# Variants of a minibinder against a nuclear transport factor 2 family protein

The target is a nuclear transport factor 2 family protein from Brevundimonas, possibly one domain of it, and the binder is a helical miniprotein of 75 residues. All structures and outcomes here are model predictions, not experimental results.

Target sequence: MLFACDPVEVVDRQLAAYQAGDLAGFVAMYAPDAVVSDFPATPLMTGHEEMRAGYASAFEDRQFTLTLGERIVNGQFVIDEEIIAVGGQEVARAVVVYRVEGCLIGRSWIMSQPSEGAQ

Starting design: SIEEYIFKELLKLFKKKYGGIDPEEAEKFLKNAFKRFKARRPKKFKKLVKLAVEDEEEFKKYLPEILYLVLGAFF

The two are predicted to dock like this:
């Protein structure tokens, strides 16, 4: 029970599931009532069924890569810079804040913007 | 259809901005991202359709914001 649920390990497991194309494993790392929001306050998906629907095509279509930039950890919060590339060219990045509640992600907030085009 | 027109205009903007990506790969990528955008932001999509029909100048000005949201649908 103690230390089974390091916030970093929780977030890393969901990221590994995302990178592996494991939708069920990805969703399983979120609380049943988790809310994924567009920063600052707009809910995008609430609960597992909405998350499954909202992420499905990203897990079926693997024509992009997701990598991490910087990370900040502050208690229950893990804050990651996430980077999407297509054909080796960065097309988007986001700052994603994860609030880990026990052993699951209870909330996340996504602040994304397009990357500058290639030179 | 209007939806096909909107997608083609988004794809043009995407290709212009990220010209190093293979065209077939760009189309597949953006088609999937656009599908997620529509599901996640139905009100924005309805506004986009309305502008595409009623006000092409404003539609074109709105497209960069929409591309931004489409690309954000991966997170």
């Amino acid at each position: 029970m103690l230390f089974a649920c390091d916030p970093v390990e929780v977030v890393d497991r969901q990221l590994a599931a995302y990178q592996a194309g494991d939708l069920a494993g990805f969703v399983a790392m979120y609380a049943p009532d988790a809310v994924v929001s567009d920063f600052p306050a707009t809910p995008l998906m609430t609960g597992h069924e909405e998350m499954r629907a909202g992420y499905a095509s990203a897990f079926e279509d693997r024509q992009f890569t997701l990598t991490l930039g910087e990370r900040i950890v502050n208690g229950q919060f893990v804050i990651d810079e996430e980077i999407i590339a297509v054909g080796g060219q960065e097309v988007a990045r986001a700052v994603v804040v994860y609030r880990v509640e026990g052993c699951l992600i209870g909330r996340s907030w996504i602040m994304s913007q397009p990357s500058e085009g290639a030179q | 259809s209007i939806e096909e027109y909107i997608f083609k205009e988004l794809l043009k903007l995407f290709k212009k901005k990220y010209g190093g990506i293979d065209p077939e790969e760009a189309e597949k990528f953006l088609k999937n991202a656009f599908k997620r955008f529509k599901a996640r932001r139905p009100k924005k999509f309805k506004k986009l359709v309305k502008l595409a029909v009623e006000d092409e100048e404003e539609f074109k000005k709105y497209l960069p914001e929409i591309l931004y949201l489409v690309l954000g649908a991966f997170f």

The starting design reaches into the target with its C-terminal tail. Binder Phe75 sits in a pocket that includes target Leu66, Glu82, Ile84, Ala94 and Ile110, while the backbones of binder Phe74 and Phe75 hydrogen-bond to target Tyr18 and Tyr55, respectively. Nearby, binder Tyr68 lies against target Ser112, Gln113 and Pro114.

Binder Phe14, Tyr18, Ile21, Glu25 and Phe29 cover the target's strands around Val86 and Val91. Further along, binder Arg36 and Arg40 meet the target helix bearing Gly54 and Ser57, and binder Arg41 forms a salt bridge with target Asp38.

Every change is made in the binder. Each variant is built on and compared with the working design, meaning the best so far.

## 1. Tyr18Gln and Gly72Leu

The Tyr18Gln, Gly72Leu mutant is predicted to bind about as well as the starting design. In the binder's loop, Gln18 still touches target Val91 but loses the tyrosine's hydrogen bonds to the target backbone. In helix 4, Leu72 settles against target Ser112. Loss and gain may offset each other, and neither change is kept.

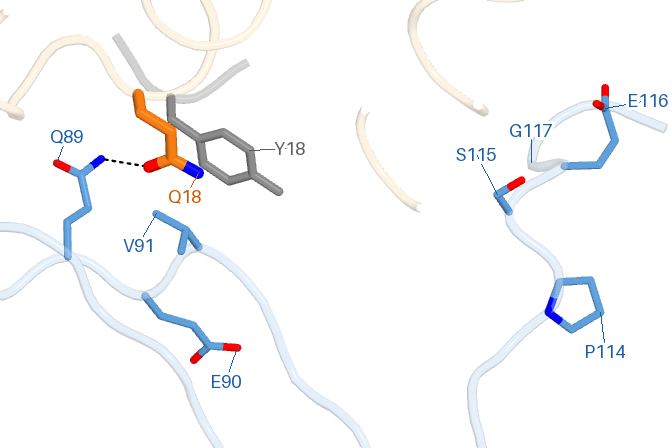
Tyr18Gln near target Gln89, Val91 and Ser115, with the old side chain gray, the new one orange and target residues blue. Here and below, any dashes link polar atoms that lie close in one sampled model; the description keeps to bonds found in a majority of the models.

## 2. Tyr68Asp and Phe75Ile

Swapped into the working design, Tyr68Asp and Phe75Ile greatly boost predicted binding. The pose shifts, and Asp68 in helix 4 hydrogen-bonds to target Ser115. Binder Ile75 nestles among target Leu15, Tyr18, Phe26, Tyr55 and Leu66, its backbone bonding to target Tyr30, Tyr55, Glu82 and Tyr98. The smaller side chain may let the tail sit deeper, though neither change is tested alone. Both are carried forward.

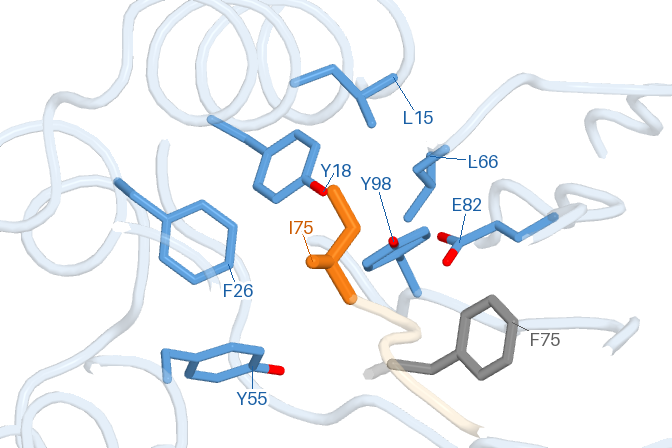
Phe75Ile among target Leu15, Tyr18, Phe26, Tyr55 and Leu66.

## 3. Gly72Ala

Carrying Gly72Ala, the binder is expected to attach far less firmly. Gly72 has no lasting contact, and alanine only grazes target Ala92 and Ser112. Yet the pose moves, and binder Arg40 loses its contact with target Met45 and its bond to target Gly54. This pose may depend on glycine's small size or backbone freedom, and Gly72 stays.

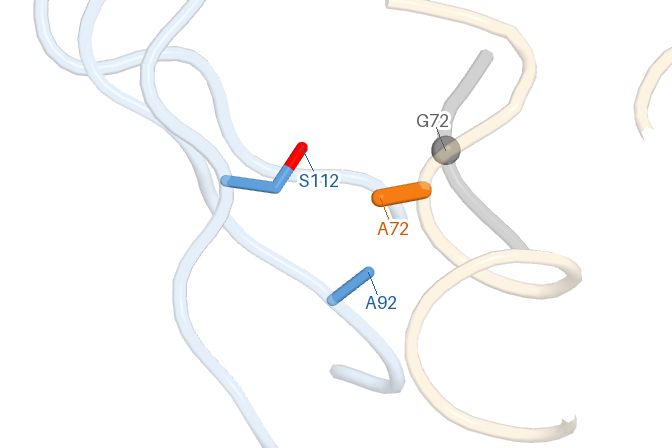
Gly72Ala beside target Ala92 and Ser112.

## 4. Glu25Thr

If we introduce Glu25Thr, the prediction is looser binding. Glu25 in helix 2 rests on target Val86 and hydrogen-bonds to the backbone of target Gly87, which threonine seems too short to reach. Binder Asn32 and Arg36 also lose bonds to target Ser57. The working design is unchanged.

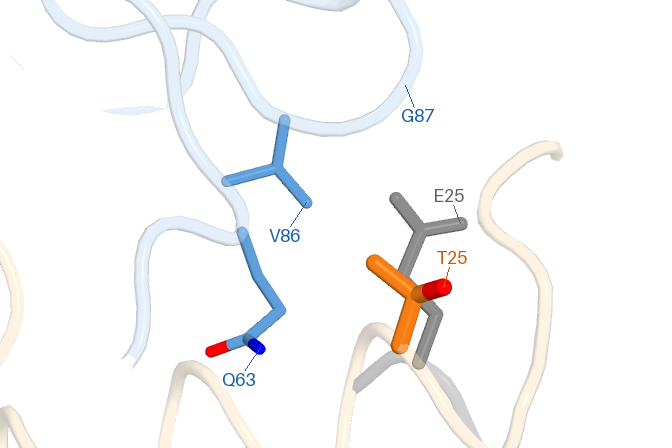
Glu25Thr near target Gln63, Val86 and Gly87.

## 5. Ala73Phe and Ile75Leu

The Ala73Phe, Ile75Leu mutant is predicted to bind far less avidly than the working design. Binder Ala73 fits against target Phe64 and Ile84, whereas phenylalanine ends up at target Leu44. Binder Leu75 touches target Glu82 and keeps a backbone bond to target Tyr55, but loses isoleucine's hydrophobic contacts. Either added bulk or altered branching could unseat the tail, and both changes are dropped.

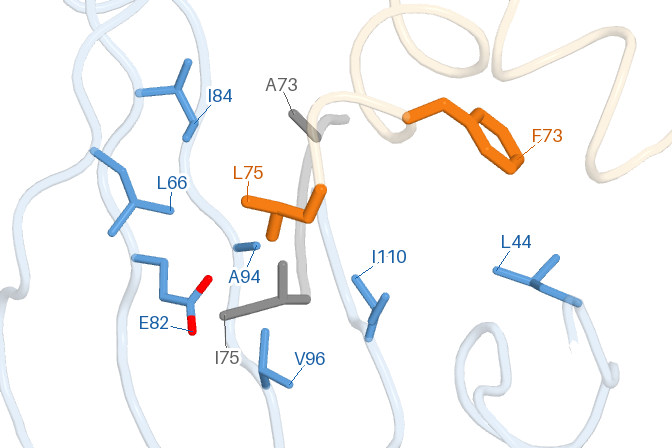
Ile75Leu and Ala73Phe near target Leu44, Glu82 and Ile84, with the old binder laid onto the new pose.

## 6. Lys17Asn and Phe74Ile

Placed in the working design, Lys17Asn and Phe74Ile severely impair modelled binding. Since variant 2, binder Phe74 has lain against target Glu82, Ile84, Ala92, Arg93, Ala94 and Ile110. Ile74 instead sits by target Phe64 and Ile84, with a backbone bond to target Tyr18. Binder position 17 makes only glancing contact before and after, so the rearranged tail is the likelier cause, though it is not isolated. Neither change is kept.

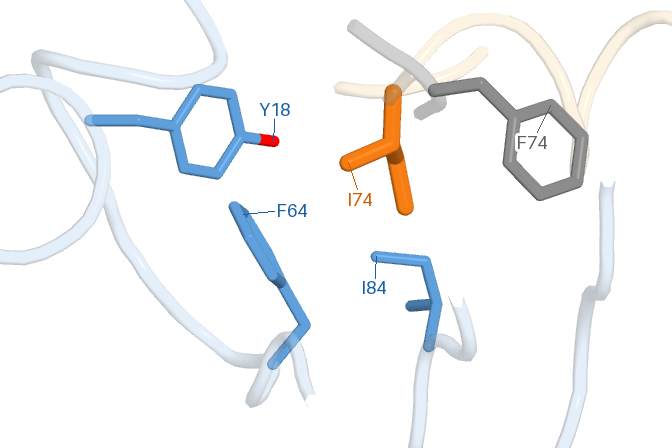
Phe74Ile near target Tyr18, Phe64 and Ile84, with the old binder laid onto the new pose.

## 7. Phe74Trp and Ile75Tyr

With Phe74Trp and Ile75Tyr, the binder is expected to hold on much less firmly. Trp74 lies against target Phe64, Leu66 and Ile84, while Tyr75 touches target Ile110 and loses the terminal backbone hydrogen bonds. Together the larger rings probably overfill the pocket, and the pair is set aside.

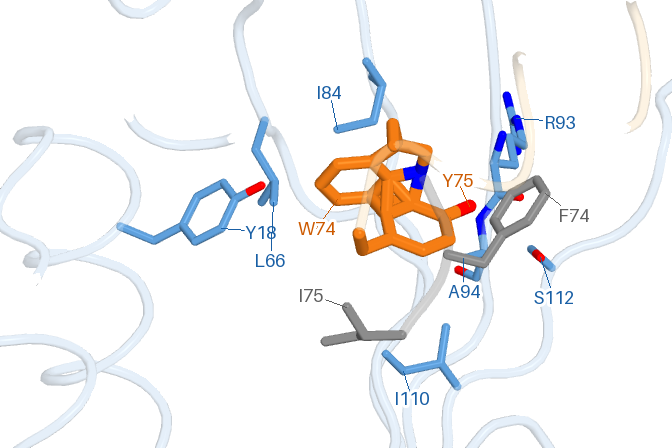
Ile75Tyr and Phe74Trp near target Leu66, Ile84 and Ile110, with the old binder laid onto the new pose.

## 8. Arg36Gly

Introducing Arg36Gly gives tighter predicted binding. Arginine hydrogen-bonds to target Ser57 through its side chain, whereas glycine does so through its backbone. Binder Phe29 gains contact with target Ile84 and Val91, and binder Asn32 switches its bond from the backbone of target Ser57 to that of Glu60. Removing the long side chain may let helix 2 lie closer. Gly36 joins the working design.

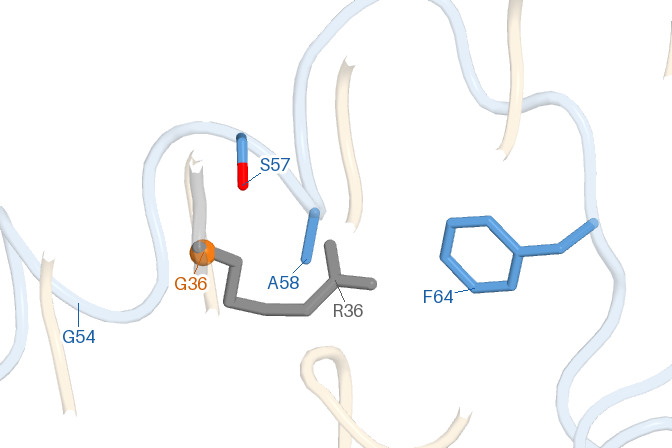
Arg36Gly facing target Gly54, Ser57, Ala58 and Phe64.

## 9. Tyr18Leu and Lys35Ser

The Tyr18Leu, Lys35Ser mutant is computed to bind less avidly than the working design. Binder Leu18 only brushes target Gln89, giving up the tyrosine's packing and hydrogen bond at target Val91. In helix 2, Ser35 cannot replace the lysine's salt bridge to target Glu60. Either loss could contribute, and neither change is kept.

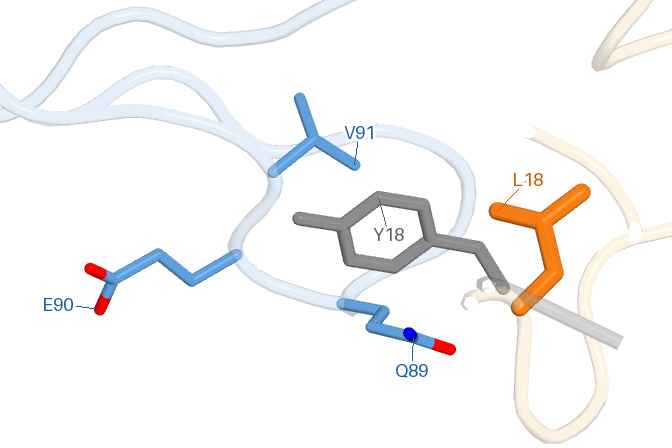
Tyr18Leu beside target Gln89, Glu90 and Val91.

## 10. Arg40Met and Phe74Met

Swapped in together, Arg40Met and Phe74Met leave predicted binding about the same. Binder Met40 covers target Met45, Gly54 and Tyr55 as arginine does, without the hydrogen bond. In the current working design, Phe74 has moved beside target Ser57, Ala58 and Phe64, its backbone bonded to target Tyr18, and Met74 preserves most of this. A flexible nonpolar chain seems adequate at both sites, but the working design stands.

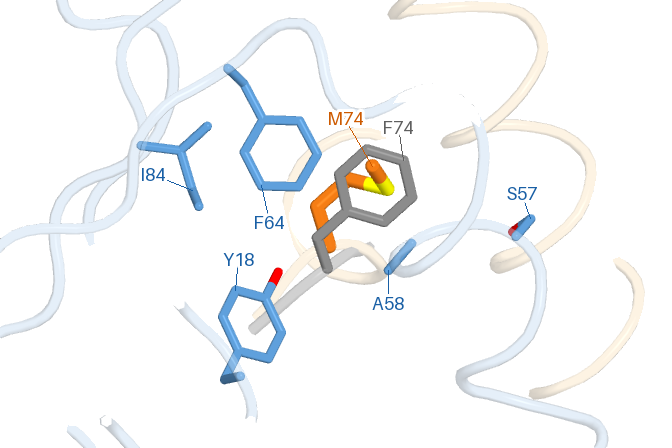
Phe74Met near target Tyr18, Ala58 and Phe64.

## 11. Phe74Leu

Carrying Phe74Leu, the binder is expected to attach with about equal firmness. Leucine loses contact with target Ser57 but retains target Ala58 and Phe64, along with the backbone bond to target Tyr18. In this pose the aromatic ring appears dispensable. The change is not adopted.

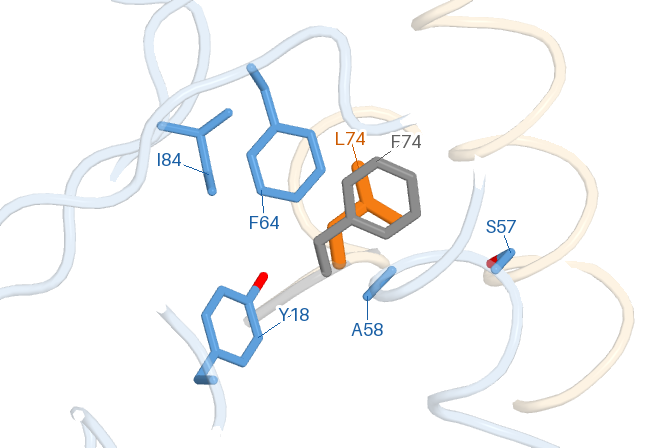
Phe74Leu near target Tyr18, Ser57, Ala58 and Phe64.

## 12. Ile21Ala and Asp68Val

If we introduce Ile21Ala and Asp68Val, modelled binding loosens. Shortening Ile21 in the binder's loop removes its contact with target Val86 and Gln89. Binder Val68 touches target Pro114 but cannot make aspartate's hydrogen bonds to target Ser115. The hydrophobic and polar losses cannot be weighed separately, and both changes are dropped.

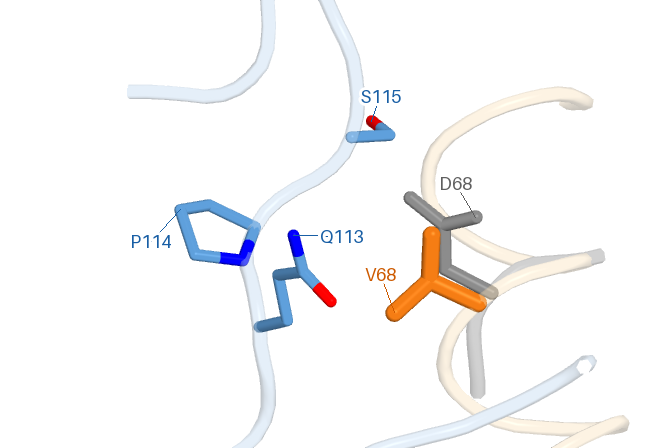
Asp68Val beside target Gln113, Pro114 and Ser115.

## 13. Glu25Thr and Arg40Leu

The Glu25Thr, Arg40Leu mutant is predicted to bind less avidly than the working design. Binder Thr25 again lacks the bond to target Gly87. Binder Leu40 still touches target Met45 and Gly54, but loses target Tyr55 and the hydrogen bond to Gly54. Glu25Thr is unfavorable alone in variant 4, so leucine need not be responsible. The pair is not kept.

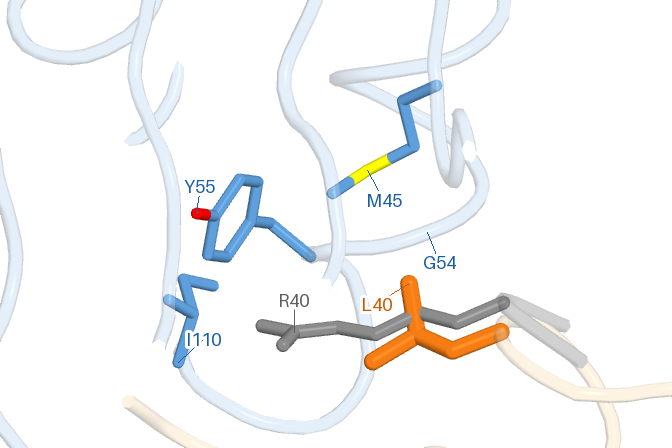
Arg40Leu near target Met45, Gly54 and Tyr55.

## 14. Lys35Leu

Placed in the working design, Lys35Leu hardly alters computed binding. The salt bridge to target Glu60 disappears, and leucine only skims target Ser57. The bridge seems to contribute little, perhaps because water competes for the charges, which hints that losing binder Tyr18 matters more in variant 9. Lys35 stays.

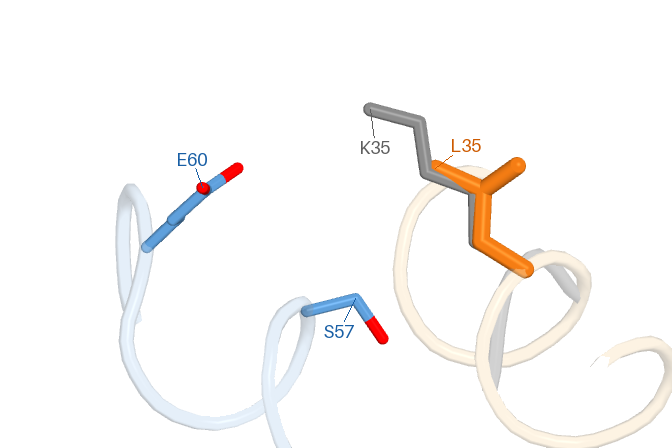
Lys35Leu beside target Ser57 and Glu60.

## 15. Glu25Thr and Phe74Pro

Carrying Glu25Thr and Phe74Pro, the binder is expected to attach more firmly. Binder Thr25 again loses the bond to target Gly87, while Pro74 keeps the backbone bond to target Tyr18 and the contact with target Phe64. These contacts do not explain the gain. Since both earlier Thr25 variants fare worse, proline is the plausible source, perhaps by stiffening the tail, but it is not tested alone. Both changes enter the working design.

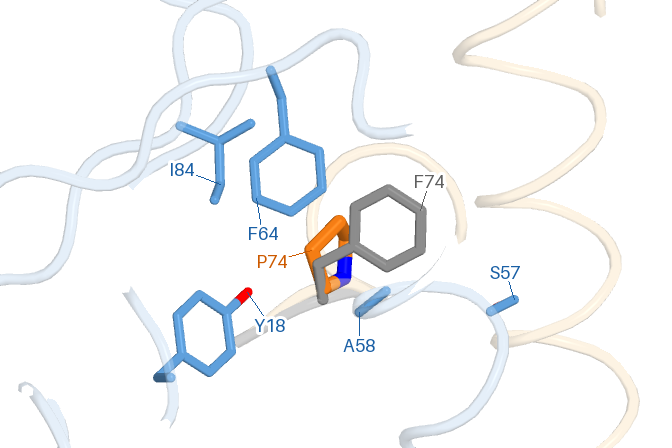
Phe74Pro near target Tyr18, Phe64 and Ile84.

## 16. Lys17Arg and Tyr18Arg

With Lys17Arg and Tyr18Arg introduced, predicted binding holds roughly steady. At the end of helix 1, Arg17 keeps lysine's bond to target Ser115. Binder Arg18 lies along target Gln89 and Val91 and bonds to the backbone of target Glu90, so its long chain may stand in for the ring. Neither change is adopted.

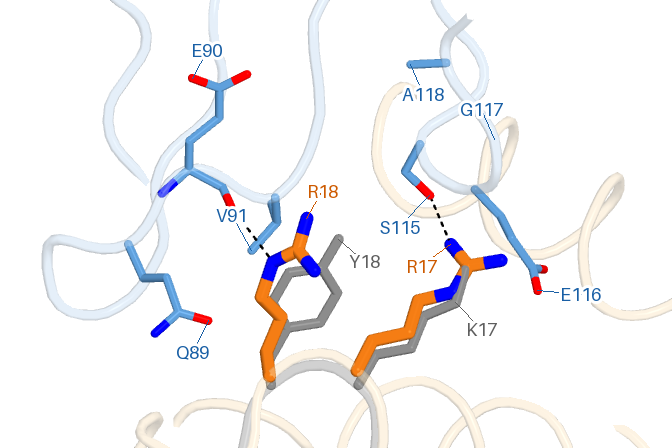
Tyr18Arg and Lys17Arg near target Gln89, Glu90, Val91 and Ser115.

## 17. Asn32Gln

The Asn32Gln mutant is predicted to bind much as the working design does. The longer amide reaches from helix 2 to add hydrogen bonds to the backbones of target Ser57, Asp61 and Gln63. The cost of ordering and desolvating it may cancel that benefit. Asn32 stays.

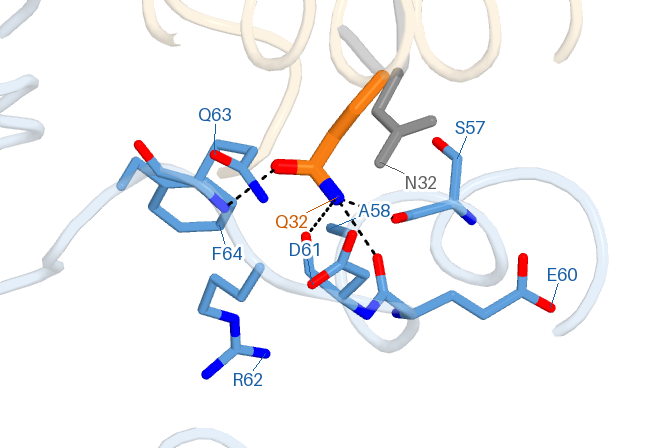
Asn32Gln among target Ser57, Glu60, Asp61 and Gln63.

## 18. Phe29Tyr and Arg41Glu

Swapped into the working design, Phe29Tyr and Arg41Glu impair predicted binding. Binder Tyr29 covers the same hydrophobic patch as phenylalanine. Binder Glu41 still touches target Leu44, but puts a negative charge beside target Asp38 where arginine makes a salt bridge. Repulsion is the likely cause, although a cost from the new hydroxyl cannot be excluded. Neither change is kept.

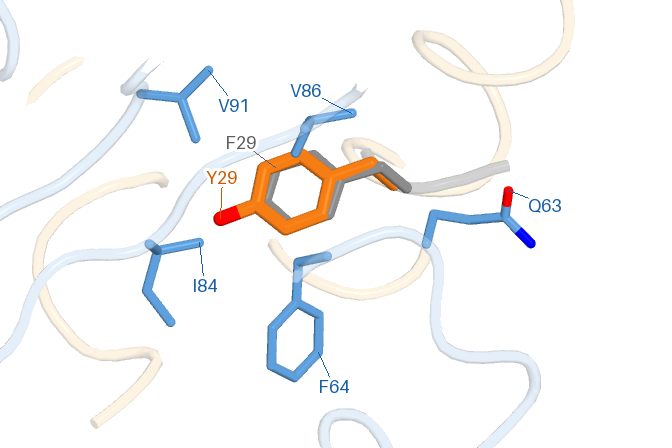
Phe29Tyr against target Phe64, Ile84, Val86 and Val91.

## The final design and what the target wants

The best design is variant 15: SIEEYIFKELLKLFKKKYGGIDPETAEKFLKNAFKGFKARRPKKFKKLVKLAVEDEEEFKKYLPEILDLVLGAPI

It carries Glu25Thr, Arg36Gly, Tyr68Asp, Phe74Pro and Phe75Ile. It is predicted to bind far better than the starting design, and its interface is modelled with confidence.

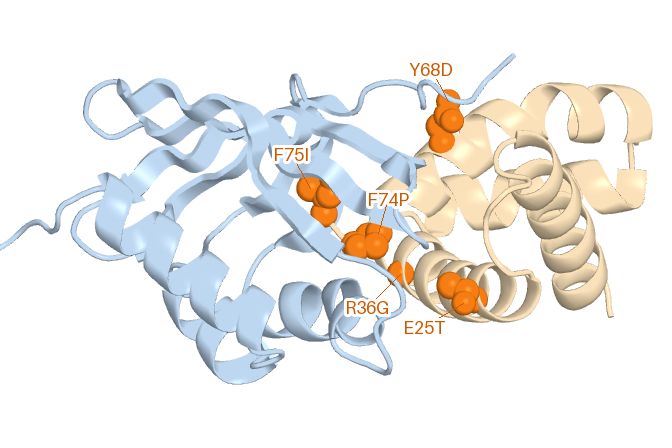
The whole final complex, with the target pale blue, the binder pale orange and the side chains that differ from the start as orange spheres.

The predictions favor a compact hydrophobic tail, and every large swing involves a change within binder positions 72 to 75. In the final pose, binder Ile75 lies against target Glu82, Ile84, Ala94 and Ile110, and the tail's backbone bonds to target Tyr18 and Tyr55. Ile75 is favored together with Asp68, although the aspartate's bonds to target Ser115 are absent from the final interface. Once binder position 74 faces target Phe64, it accepts leucine or methionine, and the best design has proline there.

Elsewhere in the binder, the predictions favor glycine at position 36 opposite target Ser57, and a positive charge at 41 opposite target Asp38. Binder Phe14, Tyr18, Ile21 and Phe29 supply hydrophobic cover around target Val86 and Val91. Long side chains appear to suit binder positions 18 and 40, while 17, 32 and 35 tolerate some substitution.

The predictions argue against alanine at binder position 72, bulkier rings in the tail, and probably an acid at 41 or the loss of packing at 18 and 21. Thr25 is also disfavored on its own, even though the best design carries it.